Interviewer: What is the target, and where does the binder sit?

Designer: It is the PilZ domain of aq_1211, an uncharacterized protein from Aquifex aeolicus. The site spans strands and neighbouring loops, mixing charged side chains with tyrosines, isoleucines and glycines. Every structure and outcome here is a computed prediction, not a laboratory measurement.

Interviewer: The target sequence is: EKRQHVRVQPDKPIPVYIKEKDTVGSILDISVGGIGVFLKEKVVEPEEVVTLEFELEGEEIKTKGECRYTIPYRAGYRAGFKFVDLSTRYENIIGRYVM

The starting design, a 94-residue minibinder, is: NEGFIEFLDFLDDIDDDEVEFSEDQLNDLNNILKDPEVLEDLGKSLPDLSKKALRITAKILEEVIKFAEKEYPGEKKAIATRKEIRDEALRLAQ

Computed backbone of the complex, before any changes:
């Protein structure tokens, strides 16, 4: 099956920090277009734009993400984020990771 | 559940409701969106979507409805359910 971008589920947990909420979530999957994040509490509402900070293979990424949904998932929530104004440098880092 | 997560992944990657889909993408989306369990999960999740995600969902459903009516007209129940969900998504996006 094909999507707009290749999406990968990390083999090891990758924490993602949501700056405006001072909260750490766990990346469920990642693509050059965005990330799915597990959160224990519903700290991000749909339509909110937050700063996402995470590390891929030693490379630190700090970028904006727009919340597209926050749905009940497992013992918490799954929040979908679409990257906003992702730099070419970060796009290349993510692109190499998901290849 | 897997098909619904797959659909949510589409929503994560799409910029806005002006998106265009290739025939291969429409076929993949049709296969995901003919599963009654996926449609039920999508319908239940509409209140948890942003207005932009609701408009993208409605666009996806509209394009998949057109595709299925042309290529798979026998999928009447799935097509009807998609229309119901599309209409509700548009109402919630107002």
């Amino acid at each position: 099956e094909k999507r707009q971008h290749v999406r990968v589920q990390p083999d090891k947990p990758i924490p993602v920090y949501i700056k405006e909420k001072d909260t750490v979530g766990s990346i469920l999957d990642i693509s050059v277009g965005g990330i799915g994040v597990f959160l224990k509490e519903k700290v991000v509402e749909p339509e909110e734009v937050v700063t996402l900070e995470f590390e891929l293979e030693g490379e630190e990424i700090k970028t904006k993400g727009e919340c597209r949904y926050t749905i009940p998932y497992r013992a918490g929530y799954r929040a979908g984020f679409k990257f906003v104004d992702l730099s070419t440098r970060y796009e290349n880092i993510i692109g190499r990771y998901v290849m | 559940n897997e098909g619904f997560i797959e659909f949510l992944d589409f929503l994560d990657d799409i910029d806005d409701d002006e998106v265009e889909f290739s025939e291969d993408q429409l076929n993949d989306l049709n296969n995901i969106l003919k599963d009654p369990e996926v449609l039920e999960d999508l319908g239940k999740s509409l209140p948890d979507l942003s207005k932009k995600a609701l408009r993208i969902t409605a666009k996806i459903l509209e394009e998949v409805i057109k595709f299925a009516e042309k290529e798979y007209p026998g999928e009447k129940k799935a097509i009807a359910t998609r229309k119901e969900i599309r209409d509700e998504a548009l109402r919630l996006a107002q």

Each variant is built on and compared with the best design so far, the reference. Take I56K, in the binder's fourth helix, where Ile56 only grazes target Arg68. What happens?

Designer: It is predicted to strengthen binding and becomes the reference. Lys56 sits near the like charge of Arg68, which hardly explains a gain. The benefit may be indirect: binder Asp16 now forms a salt bridge with that arginine and rests against target Lys82.

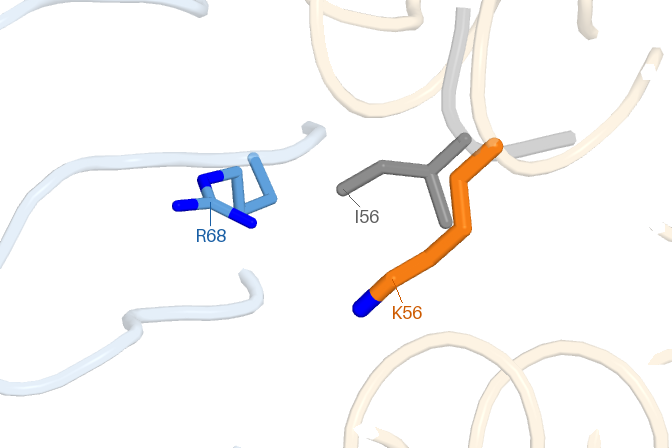
I56K beside target Arg68, with the old side chain gray, the new one orange and target residues blue. Throughout, dashed lines are the polar contacts of just the one model drawn; a bond that most other predictions lack is treated as absent in the text.

Interviewer: In the binder's first helix, Asp12 forms a salt bridge with target Arg7 and a hydrogen bond with target Tyr69. What does D12T do?

Designer: It is predicted to improve binding greatly, and is carried forward. Thr12 gives up those interactions, lies against target Lys82 and makes a backbone hydrogen bond with it. This spot probably prefers an uncharged side chain, even at the cost of a salt bridge.

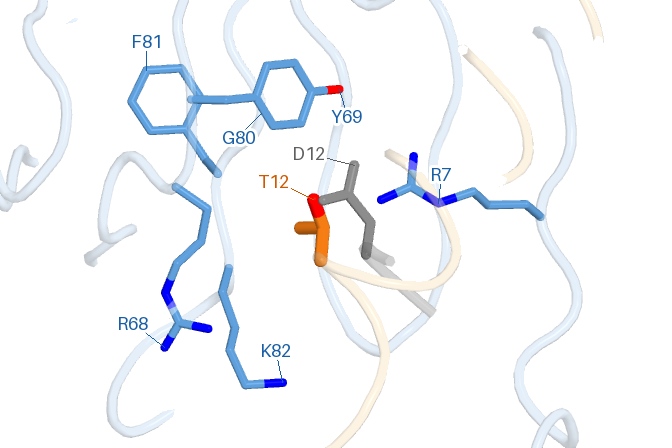
D12T among target Arg7, Tyr69, Gly80, Phe81 and Lys82.

Interviewer: And I5Q/F10D, in the same helix? Binder Ile5 lies against target Tyr73 and Arg78, and binder Phe10 against target Arg3.

Designer: That variant is far less likely to bind, by the model, and is dropped. The binder cannot be placed reliably, so there are no new contacts to interpret. Making two hydrophobic residues polar may cost packing, but their effects cannot be separated.

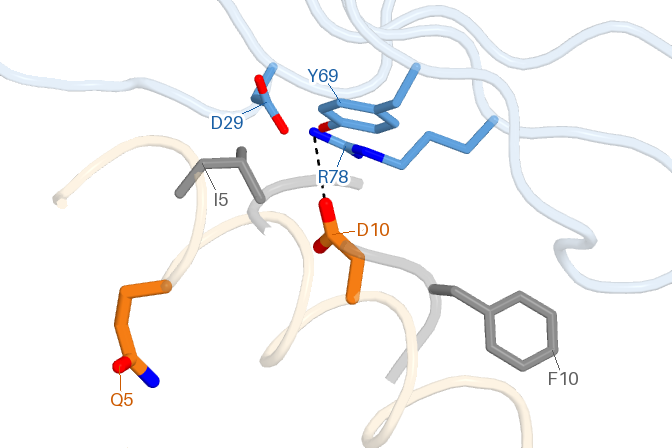
I5Q/F10D with target Asp29, Tyr69 and Arg78, the old binder overlaid on the new pose.

Interviewer: Gln25, in the binder's second helix, hydrogen-bonds to the backbone of target Lys2. How does Q25E fare?

Designer: It is predicted to weaken binding sharply, so Gln25 stays. The binder's placement becomes uncertain. Glutamate cannot donate a hydrogen bond as glutamine does, which may matter in this particular reference, but the cause is unclear.

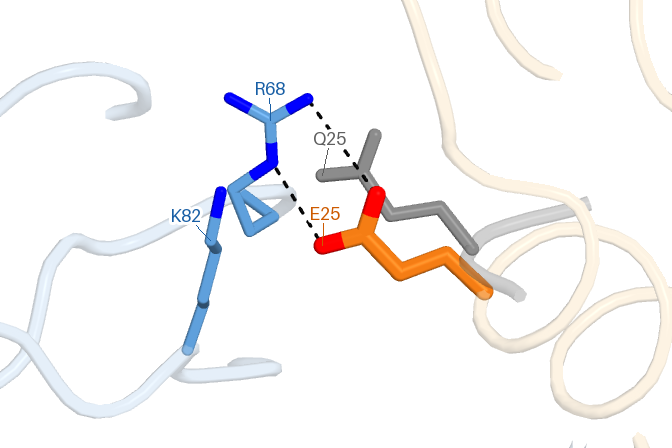
Q25E with target Arg68 and Lys82, the old binder superimposed on the new pose.

Interviewer: What about T12A, shortening the binder threonine that meets target Lys82?

Designer: The edit is predicted to impair binding severely, and the reference stands. Ala12 makes only glancing contact with target Arg7, Tyr69 and Lys82, and binder Asp9 loses its salt bridge to Arg7. Being uncharged is apparently not enough: position 12 also seems to need bulk.

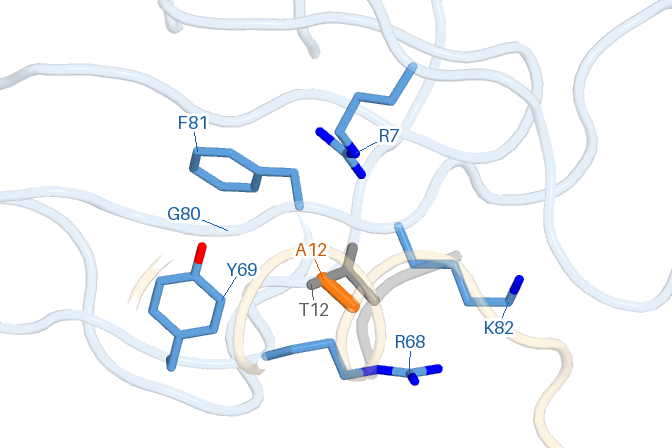
T12A among target Arg7, Tyr69 and Lys82.

Interviewer: Asp48, in a binder loop, pairs backbone to backbone with target Thr70. What comes of D48N?

Designer: Predicted binding is about the same, so the edit is not kept. Asn48 makes the same hydrogen bond, and a main-chain interaction presumably depends little on the side chain's charge.

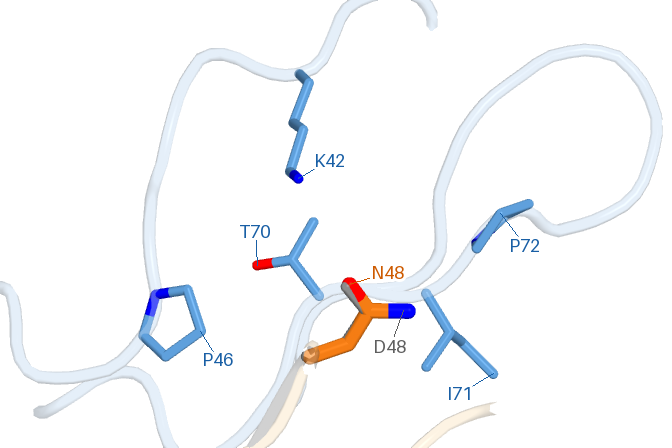
D48N near target Lys42, Thr70 and Ile71.

Interviewer: F10L/L49F changes binder Phe10, which touches target Arg3, and the binder's loop residue Leu49, which touches target Tyr69. What is the result?

Designer: The pair is predicted to strengthen binding and gives the new reference. Leu10 has no persistent target contact, while Phe49 stays against Tyr69. Binder Thr12 gains a hydrogen bond to target Arg7, and binder Leu11 a backbone hydrogen bond to target Arg68. An aromatic ring may suit the tyrosine better, though neither edit can take the credit alone.

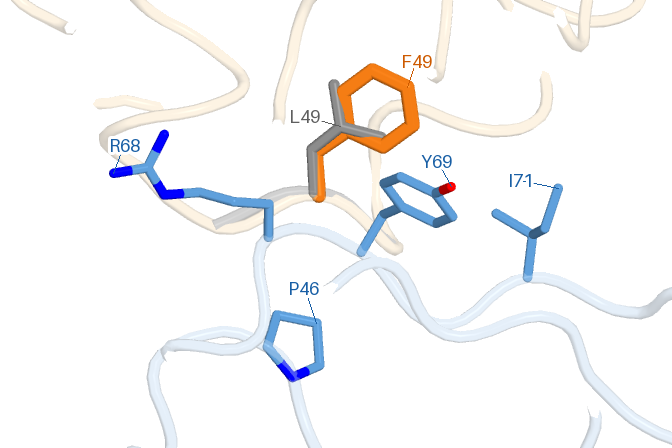
L49F beside target Pro46, Arg68, Tyr69 and Ile71.

Interviewer: In the binder's fourth helix, Lys51 leans on target Glu47 and makes a backbone hydrogen bond to it. Does K51Y matter?

Designer: It leaves predicted binding essentially unchanged, and Lys51 remains. Tyr51 keeps both contacts, suggesting that they do not need a positive charge.

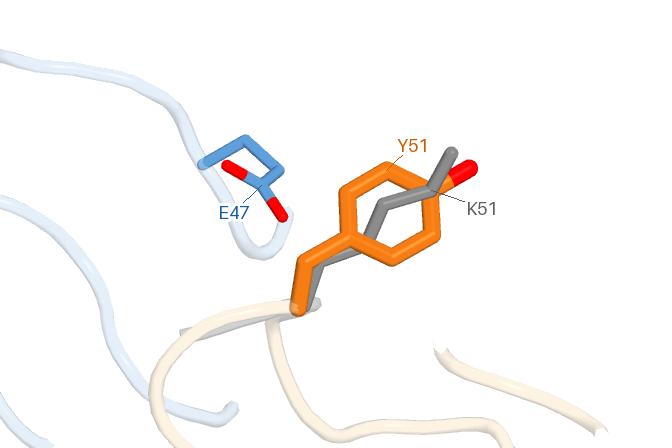
K51Y next to target Glu47.

Interviewer: Consider D13E/D48N. Asp13, in the binder's first helix, touches target His5, pairs with Arg7 and hydrogen-bonds to Ser31. Binder Asp48 now contacts target Lys42 and Ile71 as well as Thr70.

Designer: This variant is about as likely to bind, by the model, and is not adopted. Glu13 reaches the same partners. Asn48 loses the Lys42 salt bridge and the Ile71 contact but keeps its backbone bond to Thr70. The surviving interactions seem sufficient here.

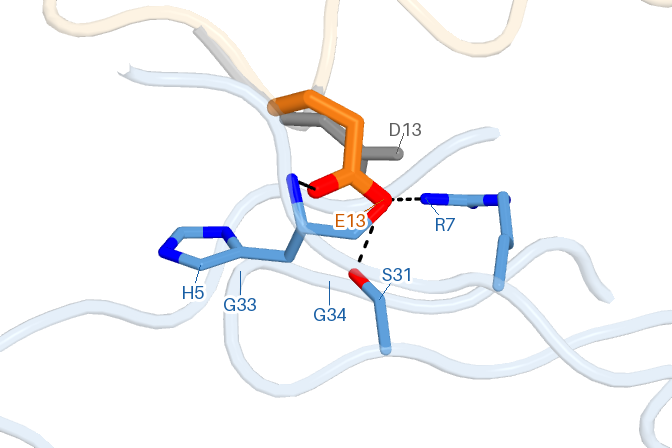
D13E among target His5, Arg7 and Ser31.

Interviewer: What about I5F, where binder Ile5 currently rests on target Arg78?

Designer: No real change in binding is predicted, so isoleucine stays. Phe5 touches both Arg78 and Tyr73 of the target. There appears to be room for a larger hydrophobic group, but little reward for it.

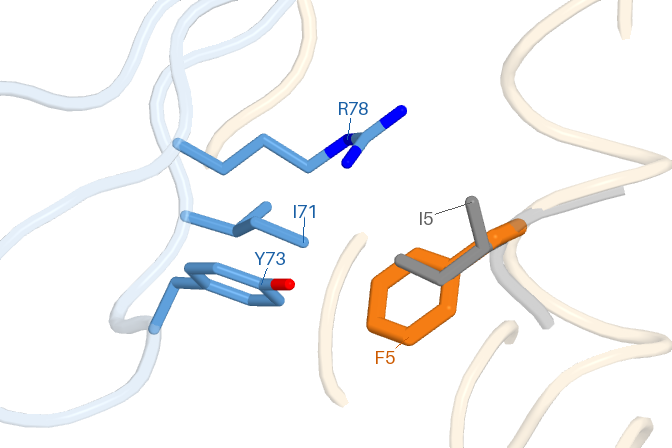
I5F beside target Ile71, Tyr73 and Arg78.

Interviewer: Binder Thr12 now hydrogen-bonds to target Arg7 and nestles against target Arg68, Gly80, Phe81 and Lys82. What does T12V do?

Designer: The variant is more likely to bind, by the model, and takes over as the reference. Val12 loses Arg7 and Arg68, keeps the other partners, and adds contact with target Gly34 and a backbone hydrogen bond to Lys82. Valine has threonine's shape with a methyl replacing the hydroxyl, which probably fits better against the surface these glycines leave open.

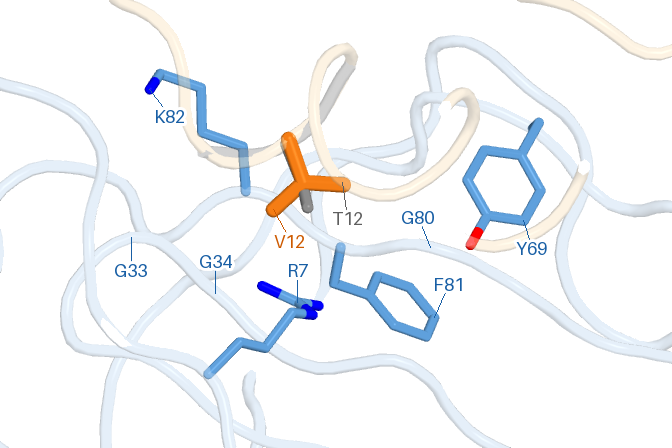
T12V among target Arg7, Gly34, Gly80, Phe81 and Lys82.

Interviewer: And V12T/Q25E? Binder Val12 occupies that glycine patch, while binder Gln25 lies against target Lys2.

Designer: Predicted binding holds roughly level, and the reference is unchanged. Thr12 recovers its hydrogen bond to target Arg7, while Glu25 touches target Arg3 and bonds to its backbone. The single edits would suggest a loss. New contacts with Arg3, including a salt bridge from binder Glu18, may compensate, so the effect of Q25E seems to depend on context.

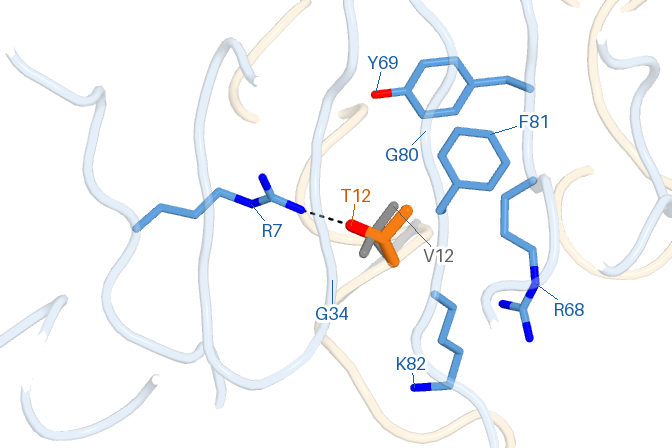
V12T among target Arg7, Gly34, Arg68, Gly80 and Lys82.

Interviewer: Lys52, in the binder's fourth helix, forms a salt bridge with target Glu66 and lies against target Arg68. How about K52Q?

Designer: It is predicted neither to strengthen nor to weaken binding appreciably, and is set aside. Gln52 trades the salt bridge for a hydrogen bond to Arg68. Losing the attraction may be offset by that bond and by less repulsion from the arginine.

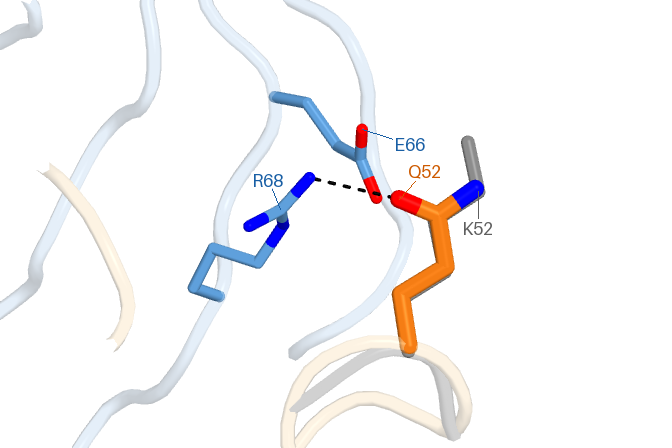
K52Q beside target Glu66 and Arg68.

Interviewer: What does D13E do alone? Binder Asp13 still engages target His5, Arg7 and Ser31.

Designer: It is predicted to weaken binding, so Asp13 stays. Glu13 retains those partners and adds target Arg3, while binder Ser50 loses a hydrogen bond to the backbone of target Arg68. The local contacts do not explain the decline. Glutamate is tolerated alongside Thr12 and Asn48, so the cost of its length may depend on the rest of the binder.

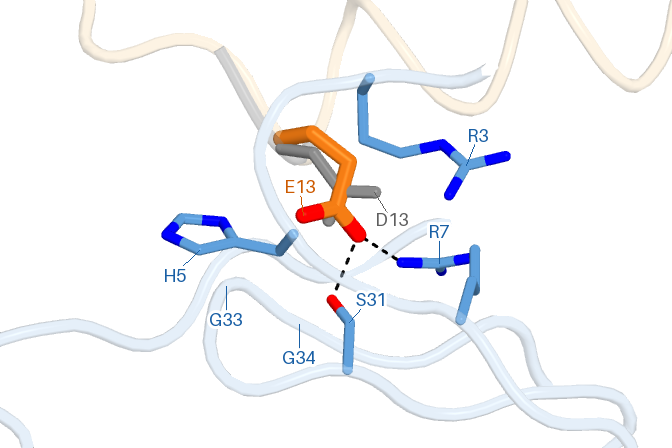
D13E with target Arg3, His5, Arg7 and Ser31.

Interviewer: F4L/D9W alters the binder's first helix. Phe4 touches target Ile71, and Asp9 forms salt bridges with target Arg7 and Arg78, close to target Asp29. What follows?

Designer: The pair is predicted to impair binding and is discarded. Leu4 scarcely reaches Ile71. Trp9 spreads over target Arg7, Asp29, Ile30, Ser31 and Ile35, but the salt bridges go, as does binder Asp13's bridge to Arg7. Broader contact apparently cannot repay the combined loss of charge pairing and Phe4 packing.

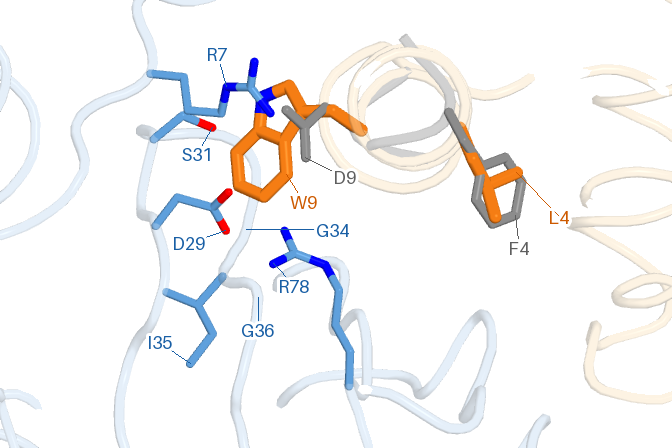
F4L/D9W with target Arg7, Asp29, Ser31, Ile35 and Arg78.

Interviewer: What about V12D/D16E? Binder Val12 sits on the glycine patch, and Asp16, in a binder loop, pairs with target Arg68 and touches target Lys82.

Designer: By the model, this variant is much less likely to bind, and the reference holds. Asp12 regains its bonds to target Arg7 and Tyr69 but sits near the negative charge of target Asp29. Glu16 finds no lasting partner. That fits a preference for an uncharged residue at position 12, although D16E may contribute.

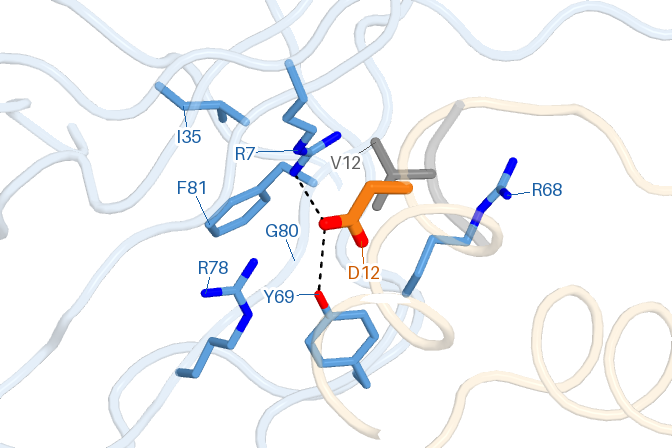
V12D among target Arg7, Tyr69, Gly80 and Phe81.

Interviewer: And I5T/D16E, with binder Ile5 starting against target Arg78, and binder Asp16 against target Arg68 and Lys82?

Designer: Together they are predicted to weaken binding, and neither is kept. Thr5 only brushes Arg78, while Glu16 keeps the Arg68 salt bridge but leaves Lys82. Lost packing at either position could be responsible.

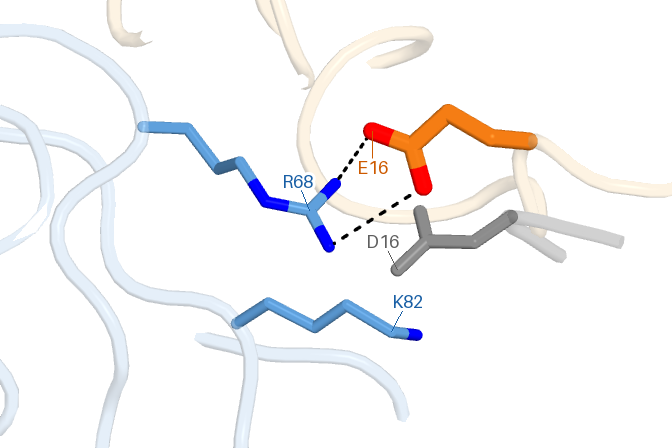
D16E beside target Arg68 and Lys82.

Interviewer: D13L/I14K changes binder Asp13, the partner of target His5, Arg7 and Ser31, and the adjoining loop residue Ile14, which skims target Gln4 and Lys82. How does it compare?

Designer: Expected binding is much the same, so the reference remains. Leu13 keeps only His5, while Lys14 gains a salt bridge to target Glu91 and a backbone hydrogen bond to Lys82. One edit's gains may cover the other's losses.

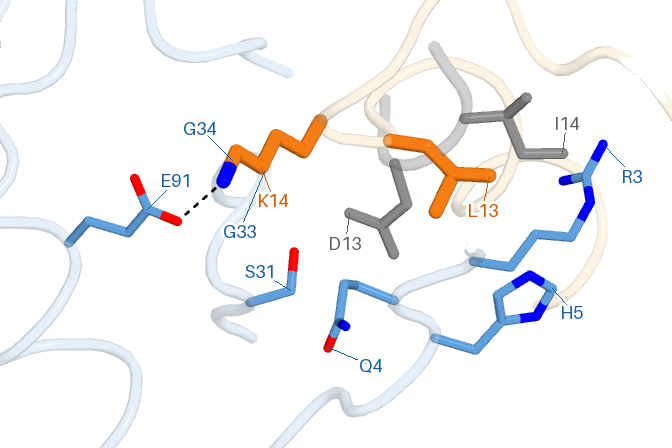
D13L/I14K with target Gln4, His5, Ser31 and Glu91.

Interviewer: What of Q25E/K52R? Binder Gln25 touches target Lys2, and binder Lys52 meets target Glu66 and Arg68.

Designer: This combination is predicted to impair binding and is not carried forward. Glu25 has no consistent target contact, whereas Arg52 reproduces lysine's interactions. That points tentatively to position 25, without ruling out the arginine.

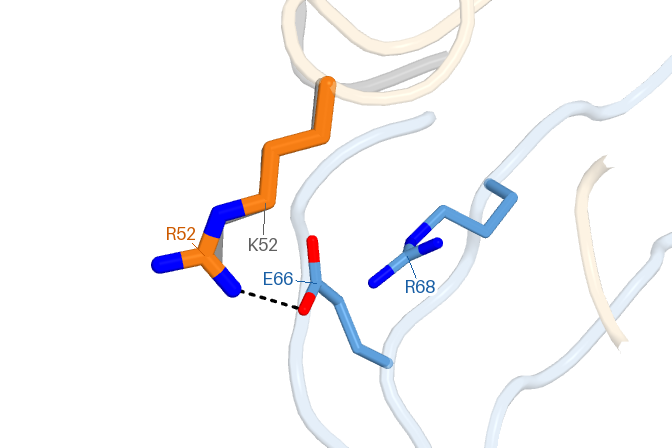
K52R beside target Glu66 and Arg68.

Interviewer: Which design comes out best overall?

Designer: The reference reached with T12V, which differs from the start by F10L/D12V/L49F/I56K. By the model, it is far more likely to bind than the starting design, and its interface is predicted with confidence. Its sequence is: NEGFIEFLDLLVDIDDDEVEFSEDQLNDLNNILKDPEVLEDLGKSLPDFSKKALRKTAKILEEVIKFAEKEYPGEKKAIATRKEIRDEALRLAQ

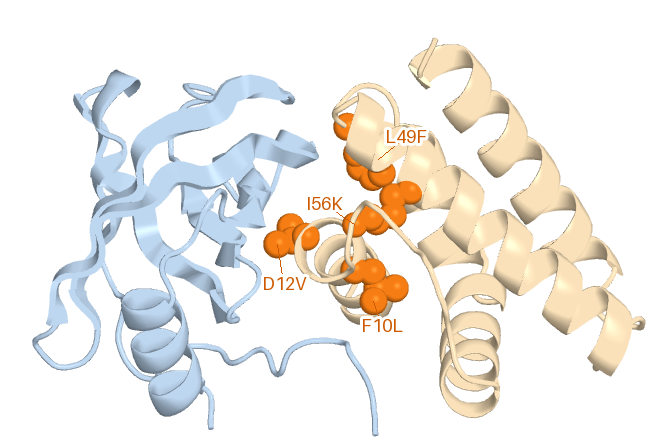
The final complex, with the target pale blue, the binder pale orange and side chains that differ from the start as orange spheres.

Interviewer: So what does this target want from a binder?

Designer: Most clearly, the predictions favor an uncharged, branched side chain at binder position 12, against target Gly34, Gly80, Phe81 and Lys82. Valine leads, threonine follows, and alanine and aspartate fare much worse. Along the same helix, they favor keeping hydrophobic Phe4 and Leu8 on target Ile71, with isoleucine or phenylalanine at position 5 against target Arg78. Binder Asp9, Asp13 and Asp16 supply negative partners for the target's arginines.

A second stretch, binder positions 48 to 53, makes backbone hydrogen bonds to target Thr70, Arg68 and Glu47, and sets Phe49 against target Tyr69. Binder positions 48, 51 and 52 each tolerate a substitution. Binder Lys56 is favored, perhaps indirectly, while Phe49 is supported only together with Leu10.

The predictions argue against glutamate at binder positions 13 and 25, though each is tolerated in one combination. They also discourage polar residues at position 5, leucine at 4 with tryptophan at 9, and glutamate at 16, but those cautions rest on paired edits.